Redesigning a nanobody against ribosomal protein uL30

A glutamate on a beta strand marks this site on uL30, a large ribosomal subunit protein from the Terrabacteria group. Its strand continues through a valine and further glutamates, near a helix bearing arginines.

Target sequence: MSETQAGTLRITLVRSTIGRPADQGRTVASLGLRKLHSSVERPDNPSIRGMVTKIRHLLEVEELPAVAQPKTKRGAKKTDGAVRSDA

Starting nanobody: QVQLVETGGGLVQAGGSLRLSCAASGSTSSIRRYGWFRQAPGKEREFVATISWSGYMTYYADSVKGRFTISRDNGKNMVYLQMHSLKPEDTAIYYCAADSSYVIGPYGSYAYWGQGTQVTVSS

Co-folded model of the target and the binder:
Amino acid sequence: MSETQAGTLRITLVRSTIGRPADQGRTVASLGLRKLHSSVERPDNPSIRGMVTKIRHLLEVEELPAVAQPKTKRGAKKTDGAVRSDA
Amino acid sequence: QVQLVETGGGLVQAGGSLRLSCAASGSTSSIRRYGWFRQAPGKEREFVATISWSGYMTYYADSVKGRFTISRDNGKNMVYLQMHSLKPEDTAIYYCAADSSYVIGPYGSYAYWGQGTQVTVSS
Repeated sequence: MSETQAGTLRITLVRSTIGRPADQGRTVASLGLRKLHSSVERPDNPSIRGMVTKIRHLLEVEELPAVAQPKTKRGAKKTDGAVRSDA
Repeated sequence: QVQLVETGGGLVQAGGSLRLSCAASGSTSSIRRYGWFRQAPGKEREFVATISWSGYMTYYADSVKGRFTISRDNGKNMVYLQMHSLKPEDTAIYYCAADSSYVIGPYGSYAYWGQGTQVTVSS
């Protein structure tokens, strides 16, 4: 069973990769970001989190929490205006 | 150290409009997002809106979506909350908040908070 299907990240590229080490541009491309100020949605799992963390200075990210899916997907609690930034 | 000062609160009739401002000062270069929160008497503080440092990403609580607009002025370290179609249930102390998180949205703790400004909506 997948242990990483909890949620989704919406990832926006907010700074250019020009003039930066090439591996950062490859990471941007691997996330599916093709141009400045574009956004993608990716699963929230350790692999995606690792790529995001590596290039976080180029990104702005929204955490879209998993809504409990069954017929009760909306059972996920909203957290008091908080985002999981303590990681 | 970041200091946040809210202004623009007041008394307004239902259906009216108000614009809140938040001035940020101090070590503001590390700020990556701003937020507005509110707290009504006897209730827990609740999220209202957030904007990323770039201004490209905004997020709103469902209760204010379509009525409130968060914006910022890059050159002046100012964040605004334009409120339209105000309702009595919008009555609260409104707080500006900020931190260094590149993750935008209702989650997480904001590191810096203003003193708040009172908004009272009469019916």

The structures and outcomes that follow are computed by a structural model, so they are plausible but untested. Numbering is sequential along each chain, without an antibody scheme.

That glutamate is target Glu60. At the start it forms hydrogen bonds with Ser52 and Ser54 in CDR2, the nanobody's second binding loop, while Tyr102 and Ile104 in CDR3 pair their backbones with that of target Val61. Each round makes replacements in the parent sequence, meaning the best binder so far.

Round 1. Problem: What happens on changing serine 52 to asparagine and methionine 57 to phenylalanine in CDR2, with valine 103 to isoleucine in CDR3? Solution: Predicted binding is greatly reduced, and the parent sequence stays. In the parent, Ser52 hydrogen-bonds to target Glu60, while binder Met57 and Val103 lie along the same target strand. The variant cannot be placed reliably. Larger side chains may crowd the strand, but no single replacement can be blamed.

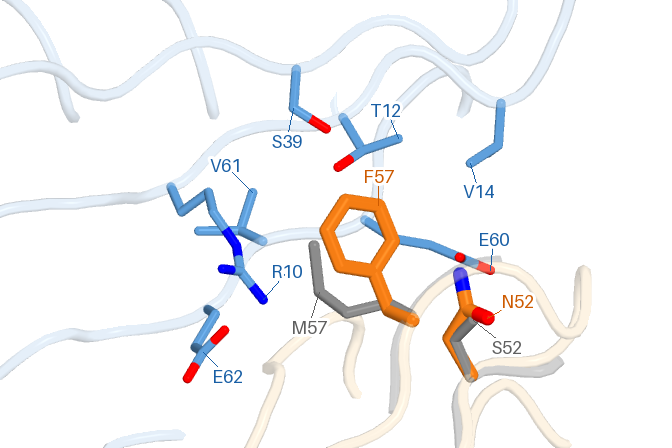
Methionine 57 to phenylalanine and serine 52 to asparagine are overlaid on the parent's pose near target Glu60, Val61 and Glu62, with old side chains gray, new ones orange and target residues blue. These views use one predicted model apiece and draw its polar contacts as dashes; the text counts only contacts that most of the models share.

Round 2. Problem: How does the binder fare with tyrosine 59 to tryptophan in CDR2, plus valine 103 to threonine and tyrosine 107 to proline in CDR3? Solution: It underperforms in silico and is dropped. The original side chains rest on the target between Val61 and Pro65, and the variant has no dependable pose. Threonine adds polarity and proline restricts the backbone, either of which could disturb that fit.

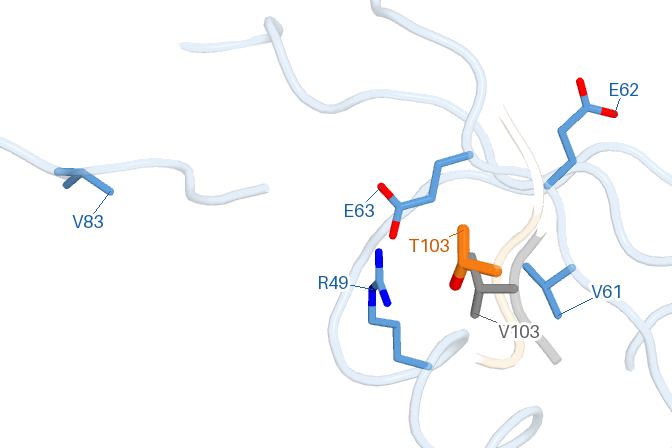
Valine 103 to threonine is shown near target Arg49, Val61 and Glu63.

Round 3. Problem: What does proline 106 to glutamine do in CDR3? Solution: Predicted binding is essentially unchanged, so proline stays. It has no lasting target contact, and glutamine only grazes target Glu63 in a shifted pose, probably too lightly to matter.

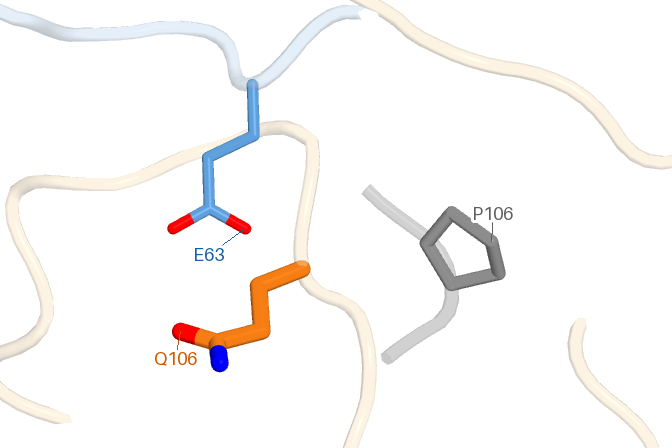
Proline 106 to glutamine appears beside target Glu63, with the parent overlaid on the new pose.

Round 4. Problem: What follows from isoleucine 104 to histidine, proline 106 to valine and tyrosine 110 to serine, all in CDR3? Solution: Predicted affinity decreases, and none is kept. Of the original residues only Ile104 steadily engages the target, through backbone pairing with Val61. The model finds no convincing pose, perhaps because these side chains help shape the loop for that pairing.

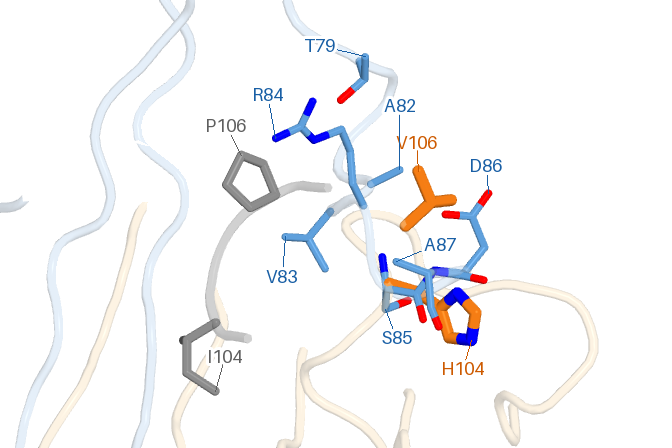
Isoleucine 104 to histidine and proline 106 to valine are overlaid on the parent's pose near target Val83, Arg84 and Ser85.

Round 5. Problem: What is the effect of tryptophan 53 to tyrosine and tyrosine 59 to leucine in CDR2, with tyrosine 102 to leucine in CDR3? Solution: The set is predicted to be deleterious and is discarded. Binder Trp53 only brushes the target, but Tyr59 lies against target Glu62, and Tyr102 against target Val52, Arg56 and Val61. Leucine may be a poor substitute for these broad rings, though without a trustworthy pose the cause stays open.

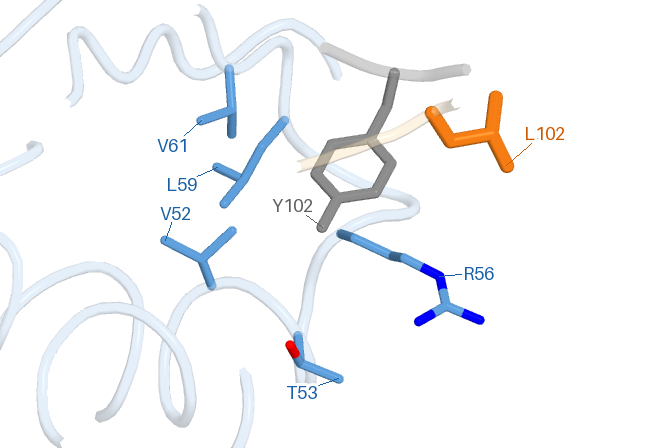
Tyrosine 102 to leucine is shown among target Val52, Arg56 and Val61.

Round 6. Problem: How does methionine 57 to isoleucine in CDR2 affect the design? Solution: Predicted binding is improved, and this becomes the parent sequence. The pose shifts, with isoleucine still against target Glu60 and Glu62 but no longer against Val61. The contacts alone do not explain the gain, although a stiffer, branched side chain may lose less freedom on binding.

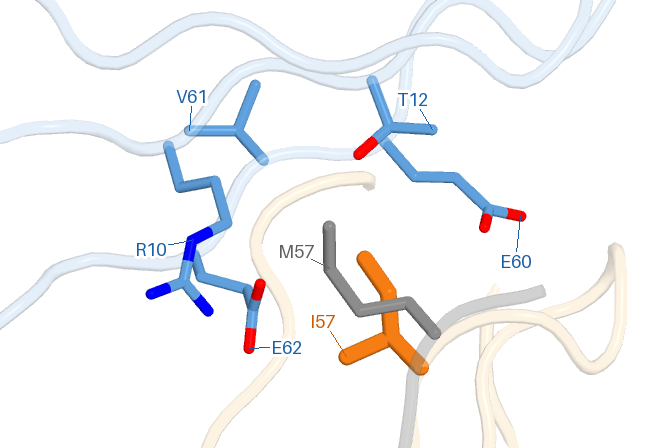
Methionine 57 to isoleucine is shown with target Glu60, Val61 and Glu62.

Round 7. Problem: What comes of glycine 105 to arginine in CDR3? Solution: The variant is less likely to bind, by the model, and is set aside. Where glycine has no steady contact, arginine forms a salt bridge with target Glu63 but also approaches the like charge of target Arg49. As the pose moves, binder Ile104 gains backbone pairing with target Glu63, while binder Tyr102 loses its pairing and packing with target Val61. These costs seem to outweigh the gains.

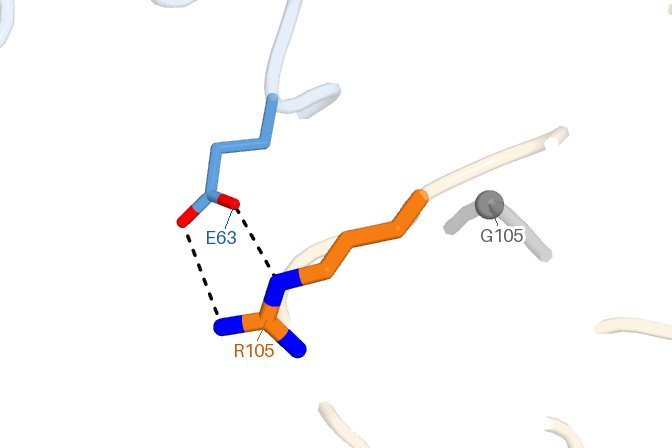
Glycine 105 to arginine is shown beside target Glu63.

Round 8. Problem: What does arginine 32 to tyrosine do in CDR1? Solution: Predicted affinity decreases sharply, so arginine stays. In this parent it hydrogen-bonds to the backbone of target Arg56 and Leu59, and the tyrosine variant has no reliable pose. The present arrangement apparently depends on arginine's long reach and hydrogen-bond donors.

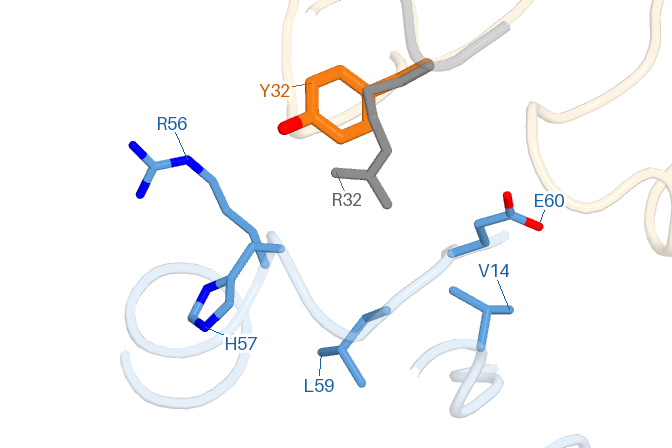
Arginine 32 to tyrosine is overlaid on the parent's pose near target Arg56 and Leu59.

Round 9. Problem: How does the design respond to serine 109 to glutamate in CDR3? Solution: The replacement is predicted to be neutral, and the parent stands. Neither side chain makes lasting contact with the target, so the added charge probably has little to act on.

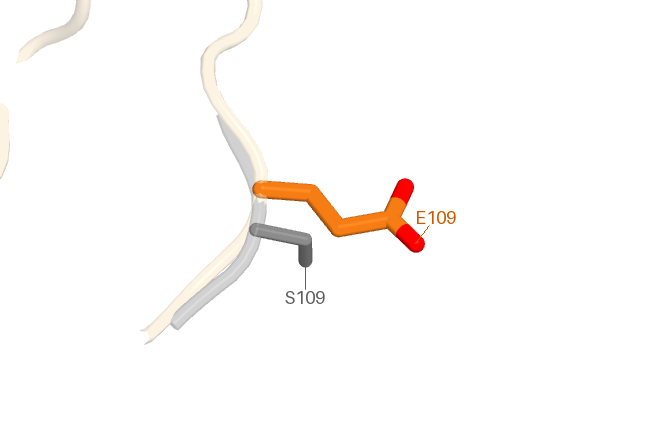
Serine 109 to glutamate is shown with no target residue near enough to draw.

Round 10. Problem: What happens with tyrosine 56 to phenylalanine in CDR2? Solution: Predicted binding is about the same, and tyrosine is retained. Removing the hydroxyl removes a hydrogen bond to target His37, but the ring still rests on that histidine. This suggests that the packing matters more than the bond.

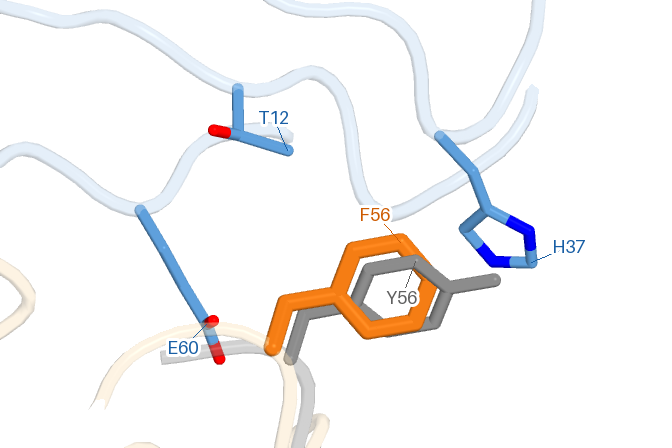
Tyrosine 56 to phenylalanine is shown with target Thr12, His37 and Glu60.

Round 11. Problem: What results from serine 52 to tyrosine in CDR2? Solution: The variant underperforms badly in silico and is rejected. Serine sits against target Glu60 and hydrogen-bonds to it, whereas tyrosine yields no credible pose. Both carry a hydroxyl, so the likely difficulty is fitting a large ring where a short side chain already reaches.

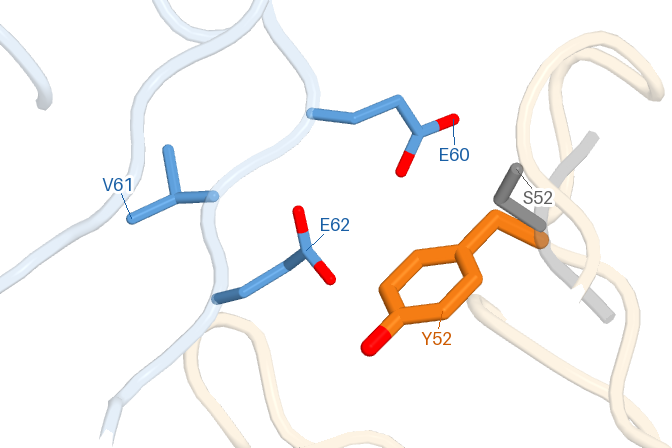
Serine 52 to tyrosine is shown by target Glu60, Val61 and Glu62.

Round 12. Problem: How does the binder fare with valine 103 to tyrosine, glycine 105 to arginine and serine 109 to glutamate, all in CDR3? Solution: It outperforms the parent in silico, and all three replacements are carried forward. Where valine touches only target Glu63, Tyr103 also reaches target Leu9, Arg49, Val52 and Val61. Binder Arg105 again forms a salt bridge with target Glu63, now without the close approach to Arg49. In the shifted pose, binder Tyr59 hydrogen-bonds to target Arg10 and rests on Glu62, and binder Tyr102 bonds to the backbone of target Arg56. Binder Arg32 loses its bonds to the target backbone, and Ser52 its packing on target Glu60. Since neither of the other replacements helps alone, Tyr103 is the likely driver, though it is not tested separately.

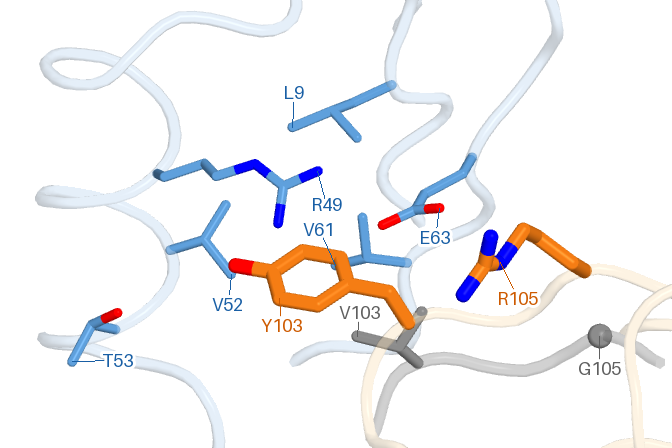
Valine 103 to tyrosine and glycine 105 to arginine are shown with target Leu9, Arg49, Val52, Val61 and Glu63.

Round 13. Problem: What does arginine 32 to tyrosine in CDR1 do in this parent sequence? Solution: Predicted affinity holds roughly level, and arginine stays. It now merely sits near the like charge of target Arg56, which tyrosine skims in a shifted pose. Unlike in round 8, it has no hydrogen bonds to lose, which probably explains why the same replacement is tolerated.

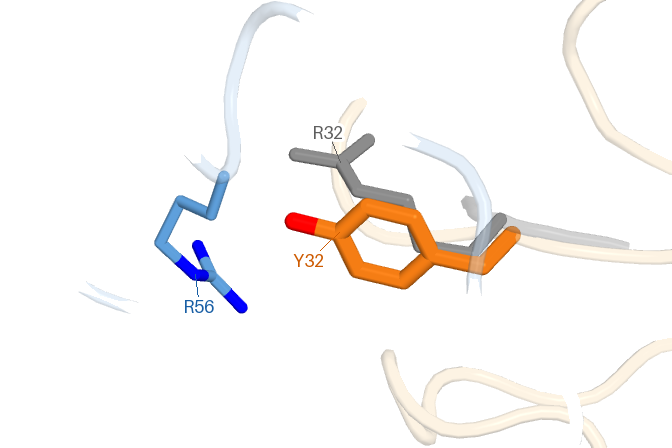
Arginine 32 to tyrosine is shown beside target Arg56.

Round 14. Problem: What follows from tyrosine 56 to histidine in CDR2? Solution: The change is predicted to be neutral and is not adopted. The pose moves, yet histidine keeps both the hydrogen bond and the packing with target His37. As with phenylalanine, a flat ring seems to be enough.

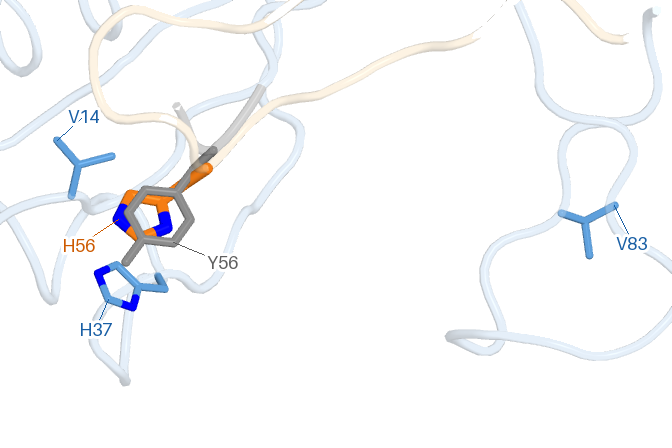
Tyrosine 56 to histidine is shown near target Val14 and His37.

Round 15. Problem: What is the effect of tryptophan 53 to isoleucine in CDR2? Solution: Predicted affinity increases, giving a new parent sequence. The backbone of Trp53 hydrogen-bonds to target Glu60, while Ile53 makes only glancing contact there after the pose shifts. These contacts do not account for the improvement.

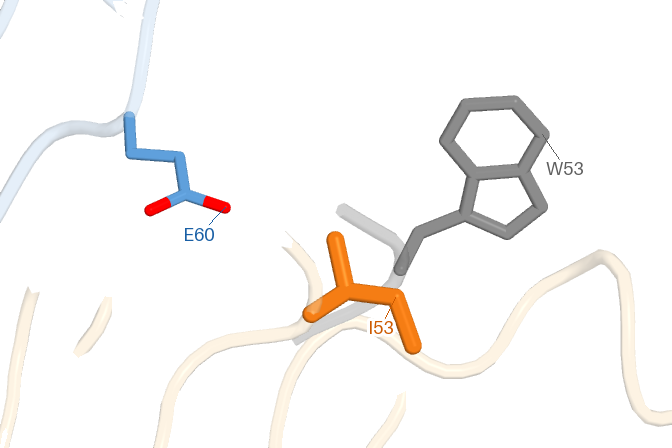
Tryptophan 53 to isoleucine is shown beside target Glu60.

Round 16. Problem: What comes of serine 54 to tyrosine and tyrosine 59 to tryptophan in CDR2, with isoleucine 104 to methionine in CDR3? Solution: Predicted binding is strongly reduced, and the parent stands. In an altered pose, binder Tyr54 gains packing but loses serine's side-chain hydrogen bond to target Glu60. Binder Trp59 keeps hold of target Glu62 but not Arg10. Binder Met104 preserves the backbone pairing while its packing moves from target Glu62 to Glu60. The lost hydrogen bonds may be responsible, but the replacements cannot be judged separately.

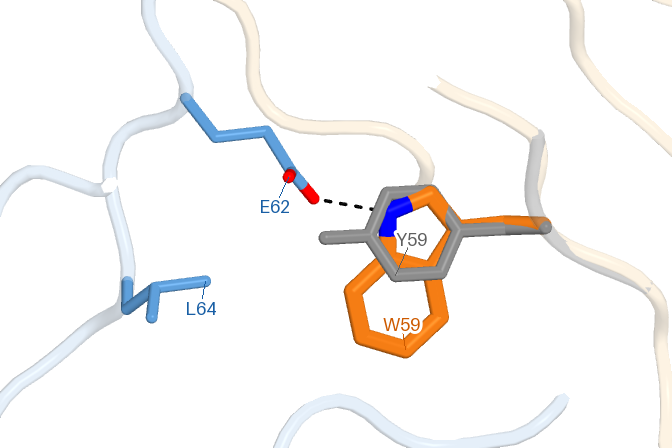
Tyrosine 59 to tryptophan appears near target Glu62 and Leu64, with the parent overlaid on the new pose.

Round 17. Problem: How does tyrosine 103 to arginine in CDR3 affect the design? Solution: It is predicted to be highly deleterious, so tyrosine stays. Arginine forms salt bridges with target Asp44 and Glu63, but it nears the positive Arg49 and gives up packing on Leu9, Val52 and Val61. The pose shifts, and binder Tyr59 and Tyr102 lose hydrogen bonds. Charge pairing apparently cannot make up for leaving this hydrophobic patch uncovered.

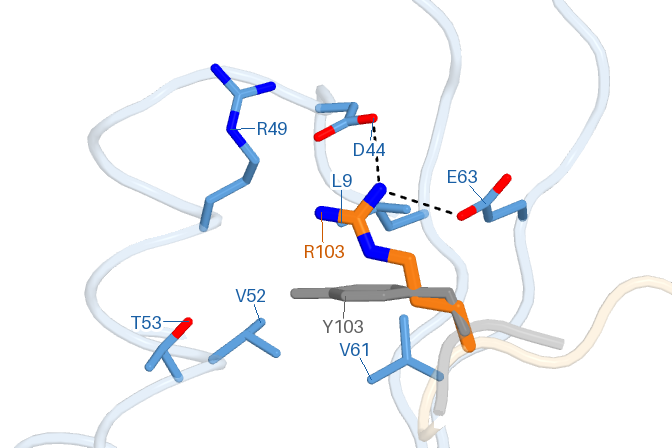
Tyrosine 103 to arginine is shown among target Leu9, Asp44, Arg49, Val52 and Glu63.

Round 18. Problem: What happens with isoleucine 57 to histidine in CDR2, plus tyrosine 102 to aspartate and tyrosine 103 to glutamate in CDR3? Solution: By the model, this variant is far less likely to bind, and it is dropped. In the parent, Ile57 lies on target Glu60 and Glu62, and both tyrosines cover target Val52 and Val61. No clear pose emerges for the variant. Despite the nearby target arginines, burying acids against valines is plausibly costly, though histidine may also contribute.

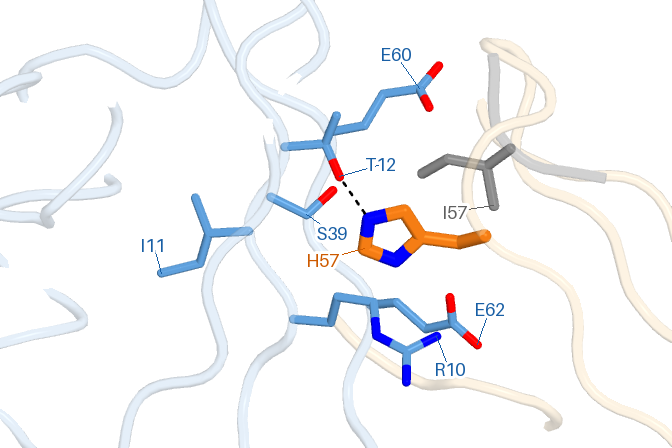
Isoleucine 57 to histidine is shown near target Arg10, Thr12, Glu60 and Glu62.

Round 19. Problem: What results from arginine 32 to glycine in CDR1, with tyrosine 103 to isoleucine and glycine 108 to methionine in CDR3? Solution: Predicted affinity decreases steeply, and the parent is kept. Binder Arg32 only brushes target Leu59 and Glu60, and Gly108 has no steady contact, so losing the broad packing of Tyr103 is a natural suspect. The variant cannot be placed with confidence, however, and adding or removing glycines could also reshape the loops.

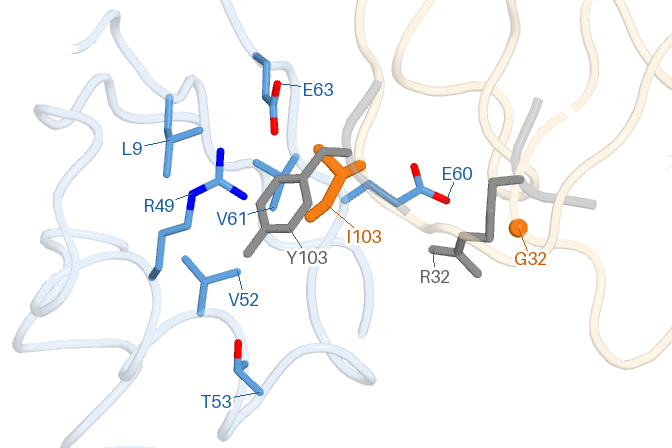
Tyrosine 103 to isoleucine and arginine 32 to glycine are shown with target Leu9, Val52, Glu60 and Val61.

The best design is the one from round 15, which far outperforms the starting nanobody in silico and has a confidently predicted interface. It carries tryptophan 53 to isoleucine, methionine 57 to isoleucine, valine 103 to tyrosine, glycine 105 to arginine and serine 109 to glutamate.

Final sequence: QVQLVETGGGLVQAGGSLRLSCAASGSTSSIRRYGWFRQAPGKEREFVATISISGYITYYADSVKGRFTISRDNGKNMVYLQMHSLKPEDTAIYYCAADSSYYIRPYGEYAYWGQGTQVTVSS

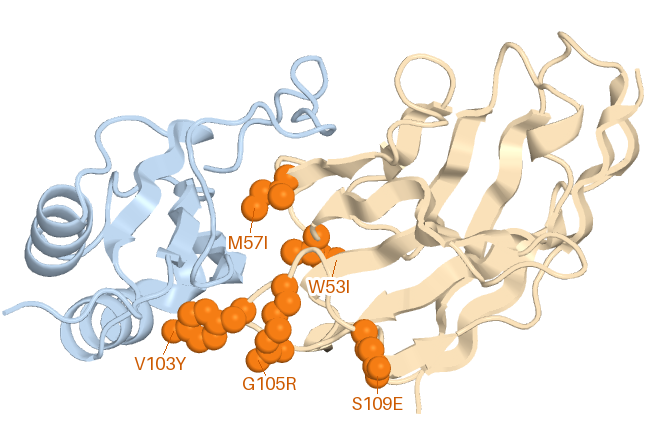
The whole final complex is shown with the target pale blue, the binder pale orange and the side chains that differ from the start as orange spheres.

The predictions favor a binder that pairs with the target's acidic strand and covers the hydrophobic patch beside it. In CDR3, Ile104 supplies backbone pairing with target Val61 and Glu63. Tyrosines at binder positions 102 and 103 together cover target Leu9, Val52 and Val61 and lie against the helix arginines. Binder Arg105 adds a salt bridge to target Glu63, but is favored only in the combination that includes Tyr103.

In CDR2, the predictions favor small hydroxyl side chains at 52 and 54 for target Glu60, isoleucines at 53 and 57, a flat ring at 56 against target His37, and tyrosine at 59 to link target Arg10 and Glu62. They disfavor bulk at binder position 52 and probably 54, and charged side chains in place of the rings on the hydrophobic patch, even when new salt bridges form. Binder positions 106 and 109 tolerate the polar replacements tried, while the value of Arg32 depends on the pose, so each lesson is worth rechecking when the parent sequence changes.